A phenylalanine on a strand of dynein light chain from Cyclophyllidea, an order of tapeworms, sits amid the hydrophobic side chains of a 63-residue minibinder.

Target sequence: MKMASRYNRGRHSGKVYDITISIADMSKKMQDFIIEQVVECLNKGWHPKKMCRFIRERCNEKYGPSWDCFVSREYYGSFAYVPRHLIGFELNGLSFLIFKGT

Starting binder: EEKLLKVILYDKDSDEVLAIITFRMPAGDELFVSPAEDTKVKVTDGFHLEYDDDGNIIIRPIQ

The two are predicted to dock like this:
Amino acid sequence: MKMASRYNRGRHSGKVYDITISIADMSKKMQDFIIEQVVECLNKGWHPKKMCRFIRERCNEKYGPSWDCFVSREYYGSFAYVPRHLIGFELNGLSFLIFKGT
Amino acid sequence: EEKLLKVILYDKDSDEVLAIITFRMPAGDELFVSPAEDTKVKVTDGFHLEYDDDGNIIIRPIQ
Repeated sequence: MKMASRYNRGRHSGKVYDITISIADMSKKMQDFIIEQVVECLNKGWHPKKMCRFIRERCNEKYGPSWDCFVSREYYGSFAYVPRHLIGFELNGLSFLIFKGT
Repeated sequence: EEKLLKVILYDKDSDEVLAIITFRMPAGDELFVSPAEDTKVKVTDGFHLEYDDDGNIIIRPIQ
């Protein structure tokens, strides 16, 4: 059961997206903002690479630079980031990793 | 079949390593990266890095 996967269905025009947050060191408000951007991208039918850039740019505008976005099937590793500015989520078999770099 | 890709992020000015992230890359798969403006990206041997018209980075296995 993936409780978090459905909480940002808001303005989806009757569509339901299955988004699972796998890791978050991030305020709930900031998580909600990012998921809202993801939903907007999905409603527009954008390719994952375009989604990645769009979300990064929106994060820069709202929360200041310098955000990074990655999308692939799997990832693991260590990296430095600004505390409280990291989220990883899965969607359609892809893993998105978004964080604010130092 | 499956290859390990390391992506290394550097500060453009200082060349300081900011992050090393490892990805498992199935055959025929790609990694998309939209890095921060002050960040330079390099990848391990066996992968090549391409930029698209929008400045996004696409990483694919060589061959």

That residue is target F70. Around it, binder strand 2 forms a backbone hydrogen bond with target Y76, and strand 3 pairs with target C69 and V71. Nearby, a target helix presents K49, R53 and R56. All structures and binding effects here are computed, so they are plausible guesses rather than measurements. Each mutant makes replacements in the best binder so far, the incumbent, and is compared with it.

What follows from I20->Y, R24->N and D54->K? On strand 2, I20 grazes target S78, while R24 lies against target Y76 and forms a salt bridge with target E74. Loop residue D54 hydrogen-bonds through its backbone to target R53.

The mutant ranks worse and cannot be placed reliably. Losing a salt bridge and putting lysine near arginine could both contribute.

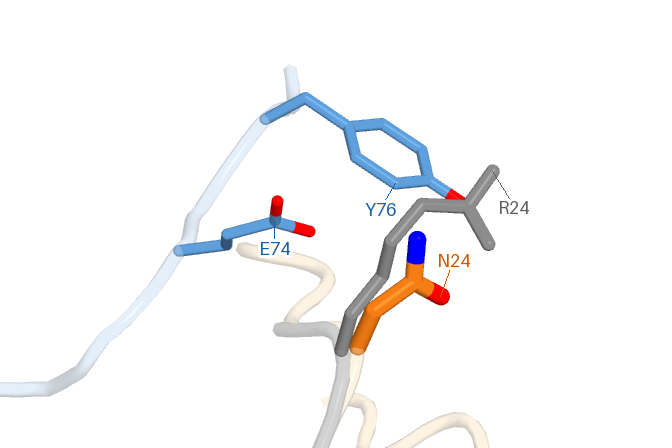
R24->N is laid onto the earlier design's pose, with the old side chain gray, the new one orange, and target E74 and Y76 blue. Throughout, dashed lines are the polar contacts of just the one model drawn; only those that persist from model to model count as bonds in the text.

How do E2->N, R24->I and A36->H fare? Loop residue E2 sits near the like-charged target E74, R24's salt-bridge partner. Loop residue A36 touches target S66 and makes backbone hydrogen bonds to target W67 and D68.

They are predicted to be deleterious, and the pose is uncertain. Any relief of repulsion may be outweighed by the lost bridge or the bulkier histidine.

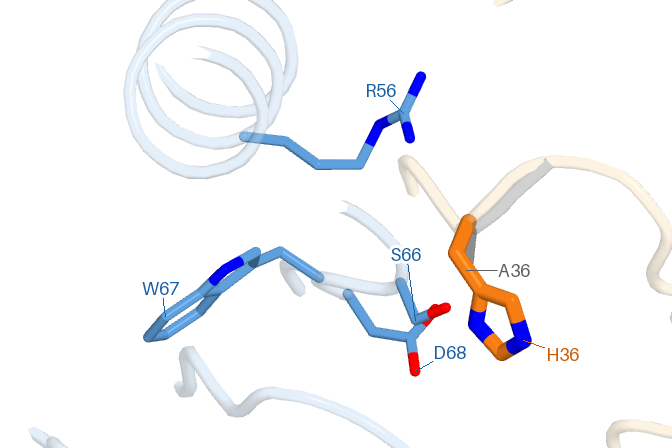
A36->H is shown with target R56, S66, W67 and D68.

What does S34->F do on strand 3? The serine nestles against target C52 and R53, hydrogen-bonds to target R56 and pairs with the backbone of target C69.

It is expected to reduce affinity. No dependable pose emerges, but phenylalanine lacks the hydroxyl and probably crowds the target helix.

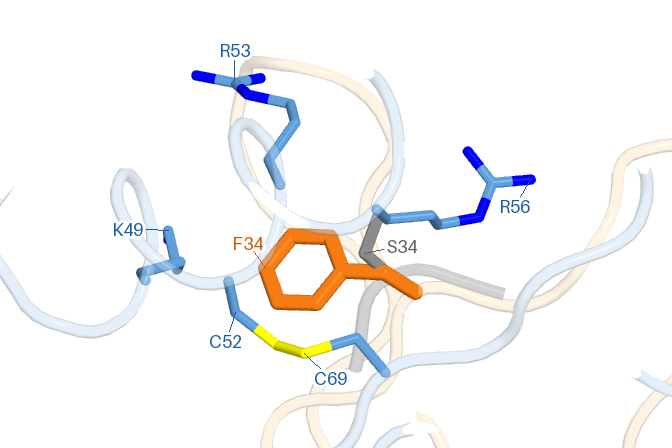
S34->F is shown with target C52, R53, R56 and C69.

What about L9->F, where the strand 1 leucine rests on target F70?

This mutant ranks worse, with its placement unresolved. Aromatic rings can stack, but a rigid ring may fit poorly in a space shared with other binder side chains.

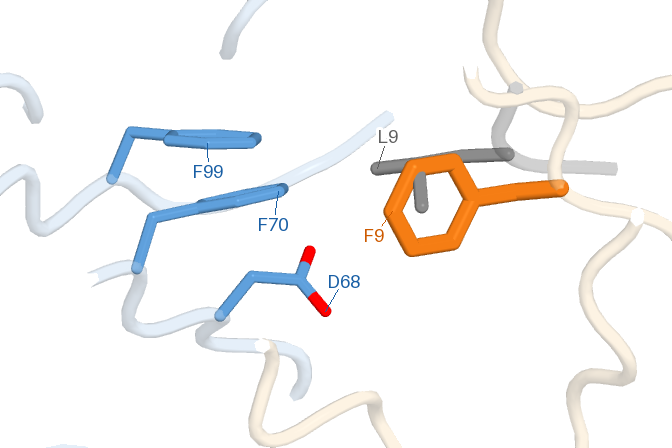
L9->F appears with target D68, F70 and F99.

What is the effect of E37->G with N56->W? Loop residue E37 forms a salt bridge with target R56, and N56 on strand 6 contacts target R53.

The pair is predicted to be deleterious and yields no trustworthy pose. The missing charge, a looser loop or the large indole could each be responsible.

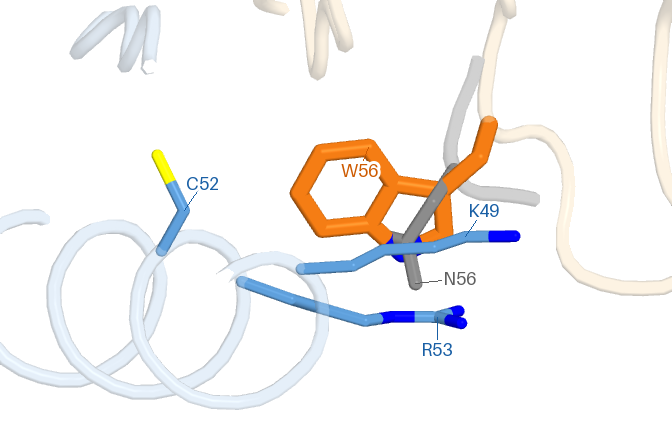
N56->W appears with target K49, C52 and R53.

How does V33->M perform, given that this strand 3 valine leans on target F70?

Affinity is expected to fall, and the binding geometry is unclear. Valine's short, branched side chain favors strands and may fit here better than long, flexible methionine.

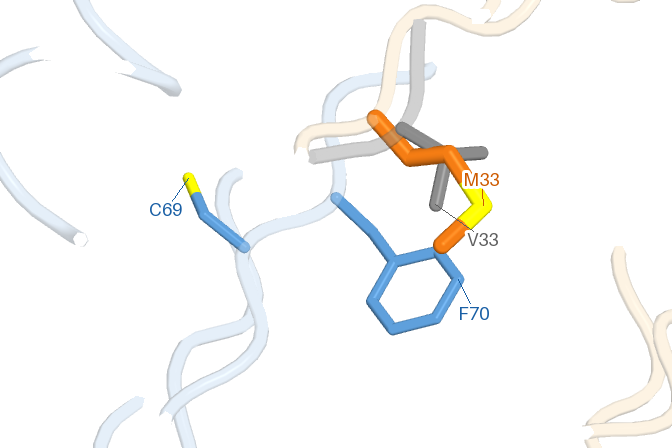
V33->M is drawn beside target C69 and F70.

What happens with L9->N, A36->W and G55->E? L9 contacts target F70, A36 lies along target S66 to D68, and G55 on strand 6 brushes target R53.

The combination ranks worse, without a settled pose. Polarity at a hydrophobic contact and bulk in a close-fitting loop are both plausible causes.

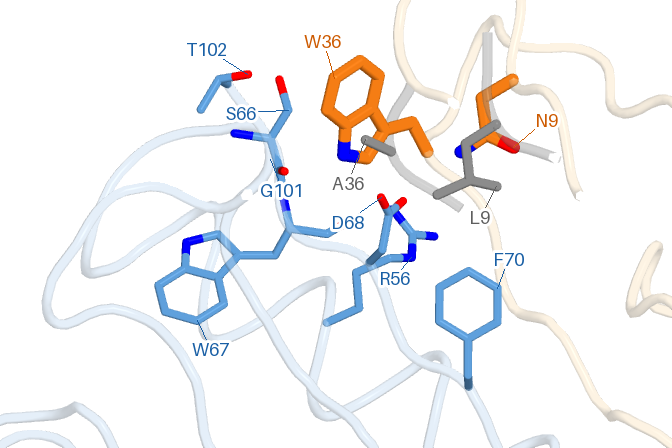
A36->W and L9->N are drawn with target S66, W67, D68 and F70.

What does A36->P do alone, where alanine's backbone bonds to target W67 and D68?

It is predicted to be deleterious. The new contacts are uncertain, but proline has no amide hydrogen to donate and restricts the backbone, which could disturb that pairing.

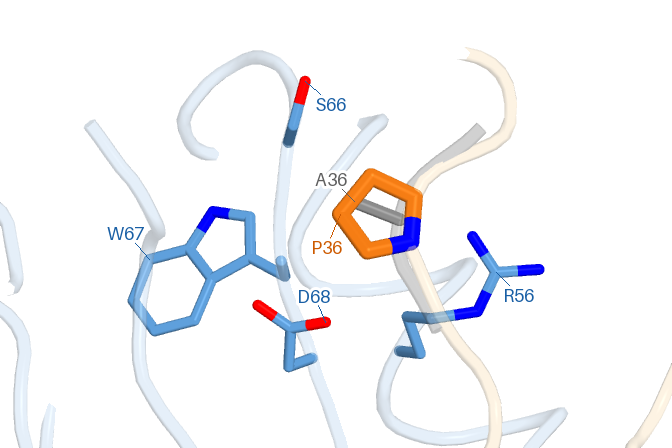
A36->P is shown with target R56, S66, W67 and D68.

And A36->F, replacing the same alanine beside target S66?

It ranks worse and gives no reliable pose. Phenylalanine keeps the amide hydrogen, so limited room is the simplest inference covering histidine, tryptophan, proline and phenylalanine.

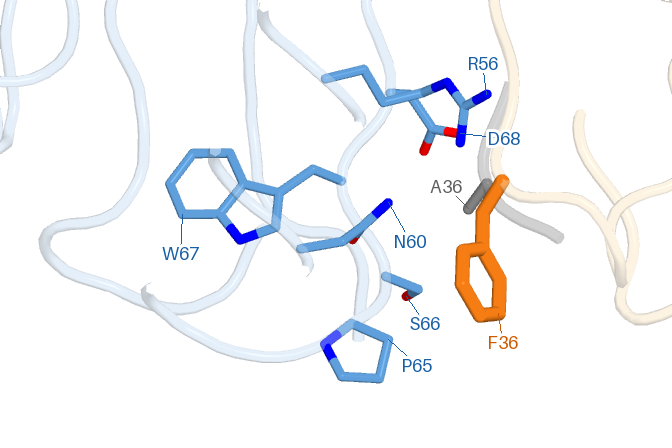
A36->F is shown with target R56, N60, S66, W67 and D68.

What comes of T22->I on strand 2, where threonine touches target Y76 and pairs with its backbone?

The replacement is predicted to be neutral, so the starting design remains the incumbent. Isoleucine keeps both interactions, although binder F32 loses contact with target P48. Backbone pairing and a branched shape seem to matter more than the hydroxyl.

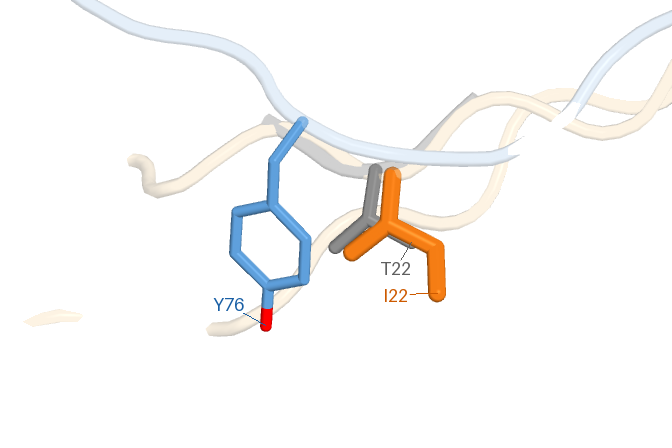
T22->I appears beside target Y76.

How does A19->N fare, where the strand 2 alanine sits against target F79?

It is expected to enhance affinity greatly, and this mutant becomes the incumbent. Asparagine keeps that contact, reaches target A80 and hydrogen-bonds to its backbone. The short amide probably satisfies an exposed backbone group, anchoring this end of the strand.

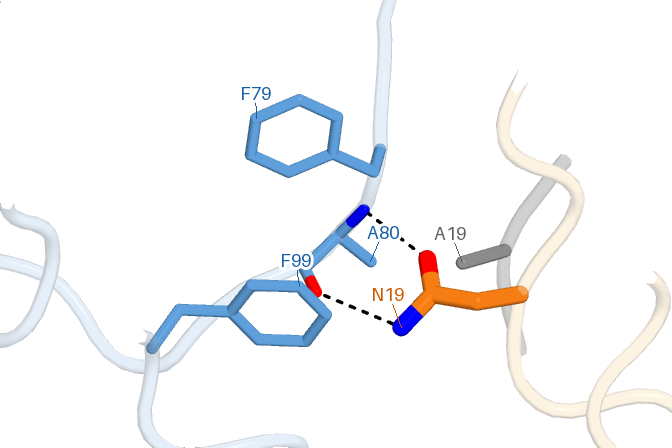
A19->N appears with target F79, A80 and F99.

What results from D13->E, N19->A and I58->V? Loop residue D13 has no lasting target contact, N19 bonds to target A80, and I58 on strand 6 skims target K49.

The mutant ranks far worse. A19 loses the hydrogen bond and only grazes target F79 and A80, while E13 and V58 behave like their predecessors. Since asparagine was favorable alone, its removal is the likely cause.

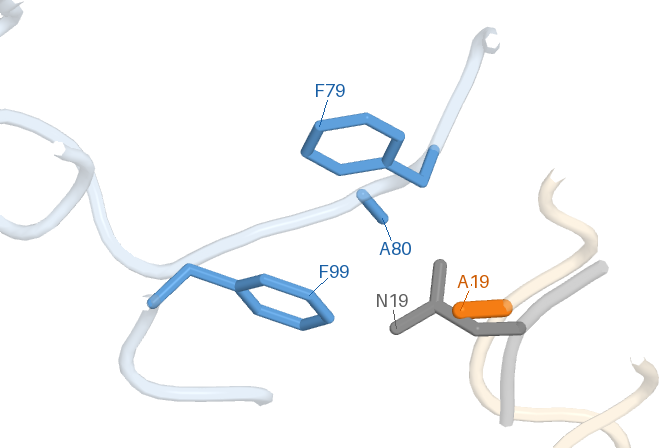
N19->A is drawn with target F79, A80 and F99.

What about L9->Q, N19->Y and V33->L? L9 and V33 both touch target F70, and N19 engages target F79 and A80.

Together they are predicted to be strongly deleterious, leaving the pose undetermined. Removing the amide at 19 while altering two hydrophobic contacts may weaken both patches, though the effects cannot be separated.

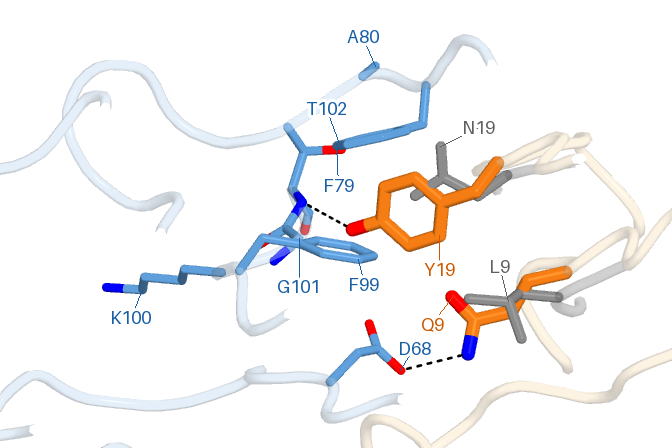
N19->Y and L9->Q are drawn with target D68, F79, A80 and F99.

How do F23->H, D29->E and N56->D compare with the incumbent? F23 on strand 2 lies among target F70, S72 and Y75. Loop residue D29 forms a salt bridge with target R73, and N56 now only brushes target K49 and R53.

They rank worse. E29 keeps its bridge, and binder D56 and E30 gain bridges to target R53 and K49, respectively. However, H23 retains only target Y75, binder L9 leaves target F70, and binder T22 loses its pairing with target Y76. Added salt bridges apparently cannot repay the lost packing and backbone bonding.

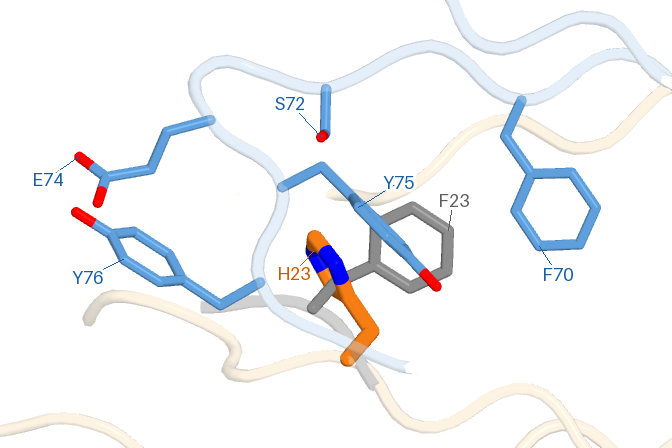
F23->H is shown with target F70, S72, Y75 and Y76.

What do I8->T, A27->P and L31->V bring? Neither I8 on strand 1 nor loop residue A27 contacts the target consistently, while L31 on strand 3 meets target F70 and S72.

The set is predicted to be beneficial, and all three are carried forward. V31 touches only target S72. Target E74 loses both its unfavorable neighbor, binder E2, and its salt bridge with binder R24. These mixed changes do not clearly explain the gain.

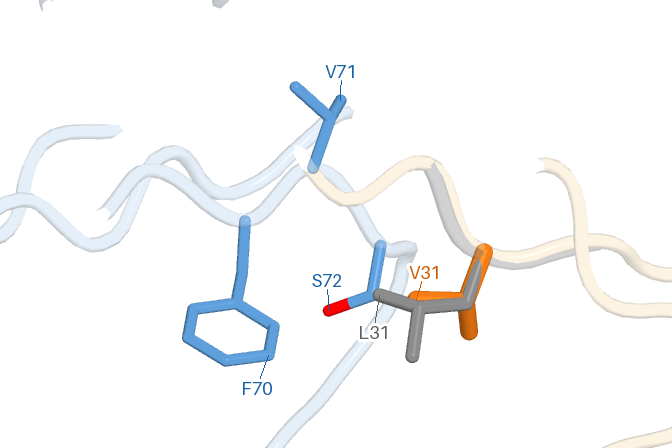
L31->V is shown with target F70, V71 and S72.

Where do V31->L, A36->P and T39->N lead? V31 contacts target S72, A36 bonds to target W67 and D68, and T39 on strand 4 lightly touches target D68.

Expected affinity drops sharply, and no pose is dependable. Proline is a likely contributor, being unfavorable alone, but the other replacements may add to the loss.

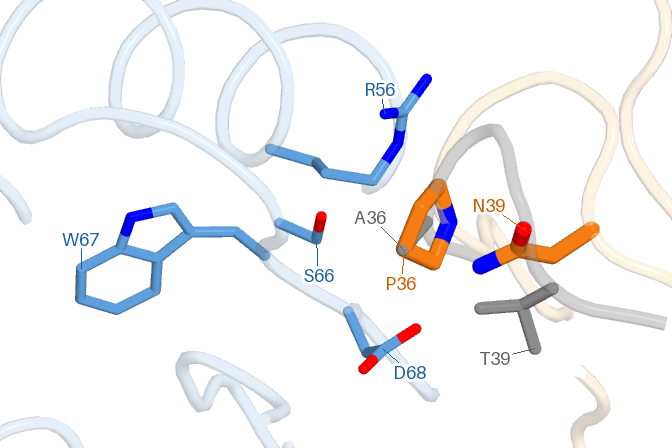
A36->P and T39->N appear with target R56, S66, W67 and D68.

What is the effect of P26->G and D38->N, at two loop positions with no persistent target contact in the incumbent?

The mutant ranks better and becomes the incumbent. G26 just reaches target R73, N38 has no steady partner on the target, and binder V31 loses contact with target S72. The contacts offer little explanation, though a more flexible loop might help.

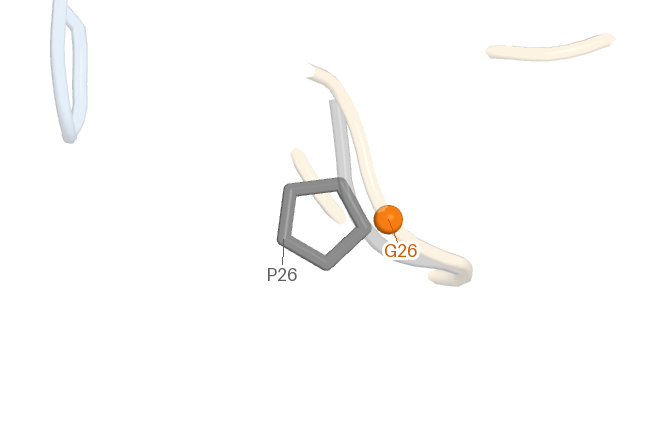
P26->G is shown with no target residue close enough to be drawn.

How do N19->F, G26->P and E37->P fare? N19 touches target F79, A80 and F99 and bonds to the A80 backbone. G26 grazes target R73, while E37 has a salt bridge with target R56 and a hydrogen bond to target N60.

They are predicted to be highly deleterious. F19 adds contacts with target F70 and L97 but loses the hydrogen bond. P26 has no stable contact, and P37 merely skims target R56. Binder P35 also loses its bond to target R56, and binder D52 its bridge to target K49. Broader hydrophobic contact seems a poor trade for these polar links.

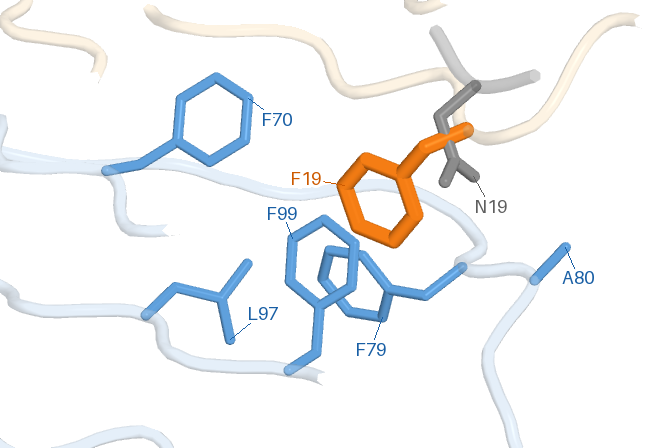
N19->F is drawn with target F70, F79, A80, L97 and F99.

What follows from E2->D, D54->N and N56->D? E2 now forms a salt bridge with target R73, D54's backbone bonds to target R53, and N56 brushes target K49 and R53.

The predicted effect is neutral, and the incumbent stays. D2 hardly reaches target R73, N54 keeps the backbone bond, and D56 gains a salt bridge with target R53. One bridge may simply offset the other.

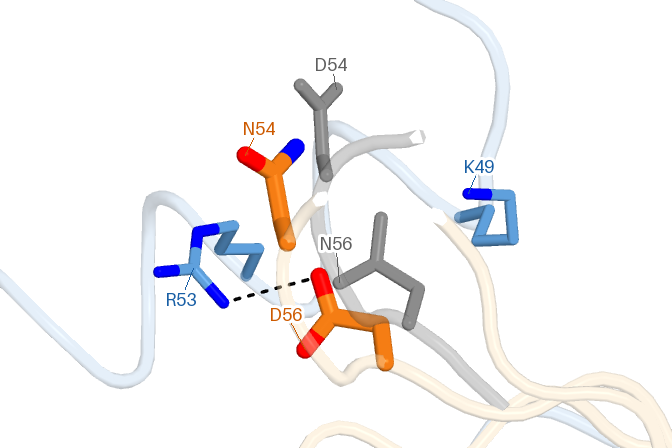
N56->D and D54->N are drawn with target K49 and R53.

The best design overall carries I8->T, A19->N, P26->G, A27->P, L31->V and D38->N, and ranks far better than the start, with a confidently predicted interface.

Final binder: EEKLLKVTLYDKDSDEVLNIITFRMGPGDEVFVSPAENTKVKVTDGFHLEYDDDGNIIIRPIQ

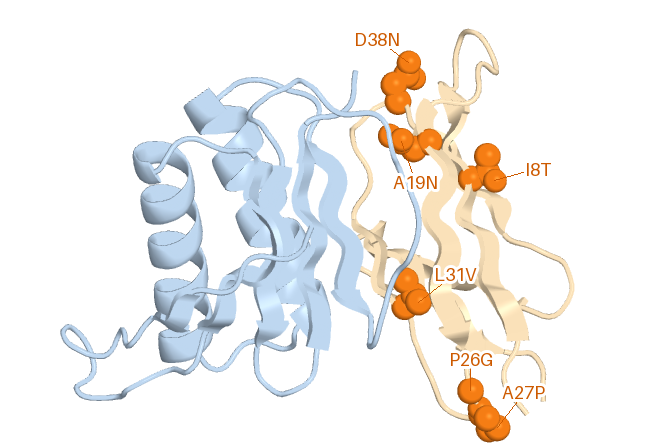
The final complex has the target in pale blue, the binder in pale orange, and side chains that differ from the start as orange spheres.

The predictions favor a binder that combines backbone pairing with closely fitted side chains. Binder positions 22, 32, 34 and 36 pair with target Y76, V71, C69 and W67, respectively. Position 22 accepts threonine or isoleucine, while 34 and 36 do best as small serine and alanine. Hydrophobic L9, I21, F23 and V33 cover target F70, and binder F32 rests against target H47, P48 and K49. Asparagine at 19, bonding to the backbone of target A80, gives the one gain traceable to a single replacement.

Around this core, acidic binder residues 2, 29, 37 and 52 meet target R73, R56 and K49, though mutants with new salt bridges do not necessarily rank better. The predictions argue against bulk at 34 or 36, proline at 36, reshaping the side chains around target F70, and giving up the amide at 19.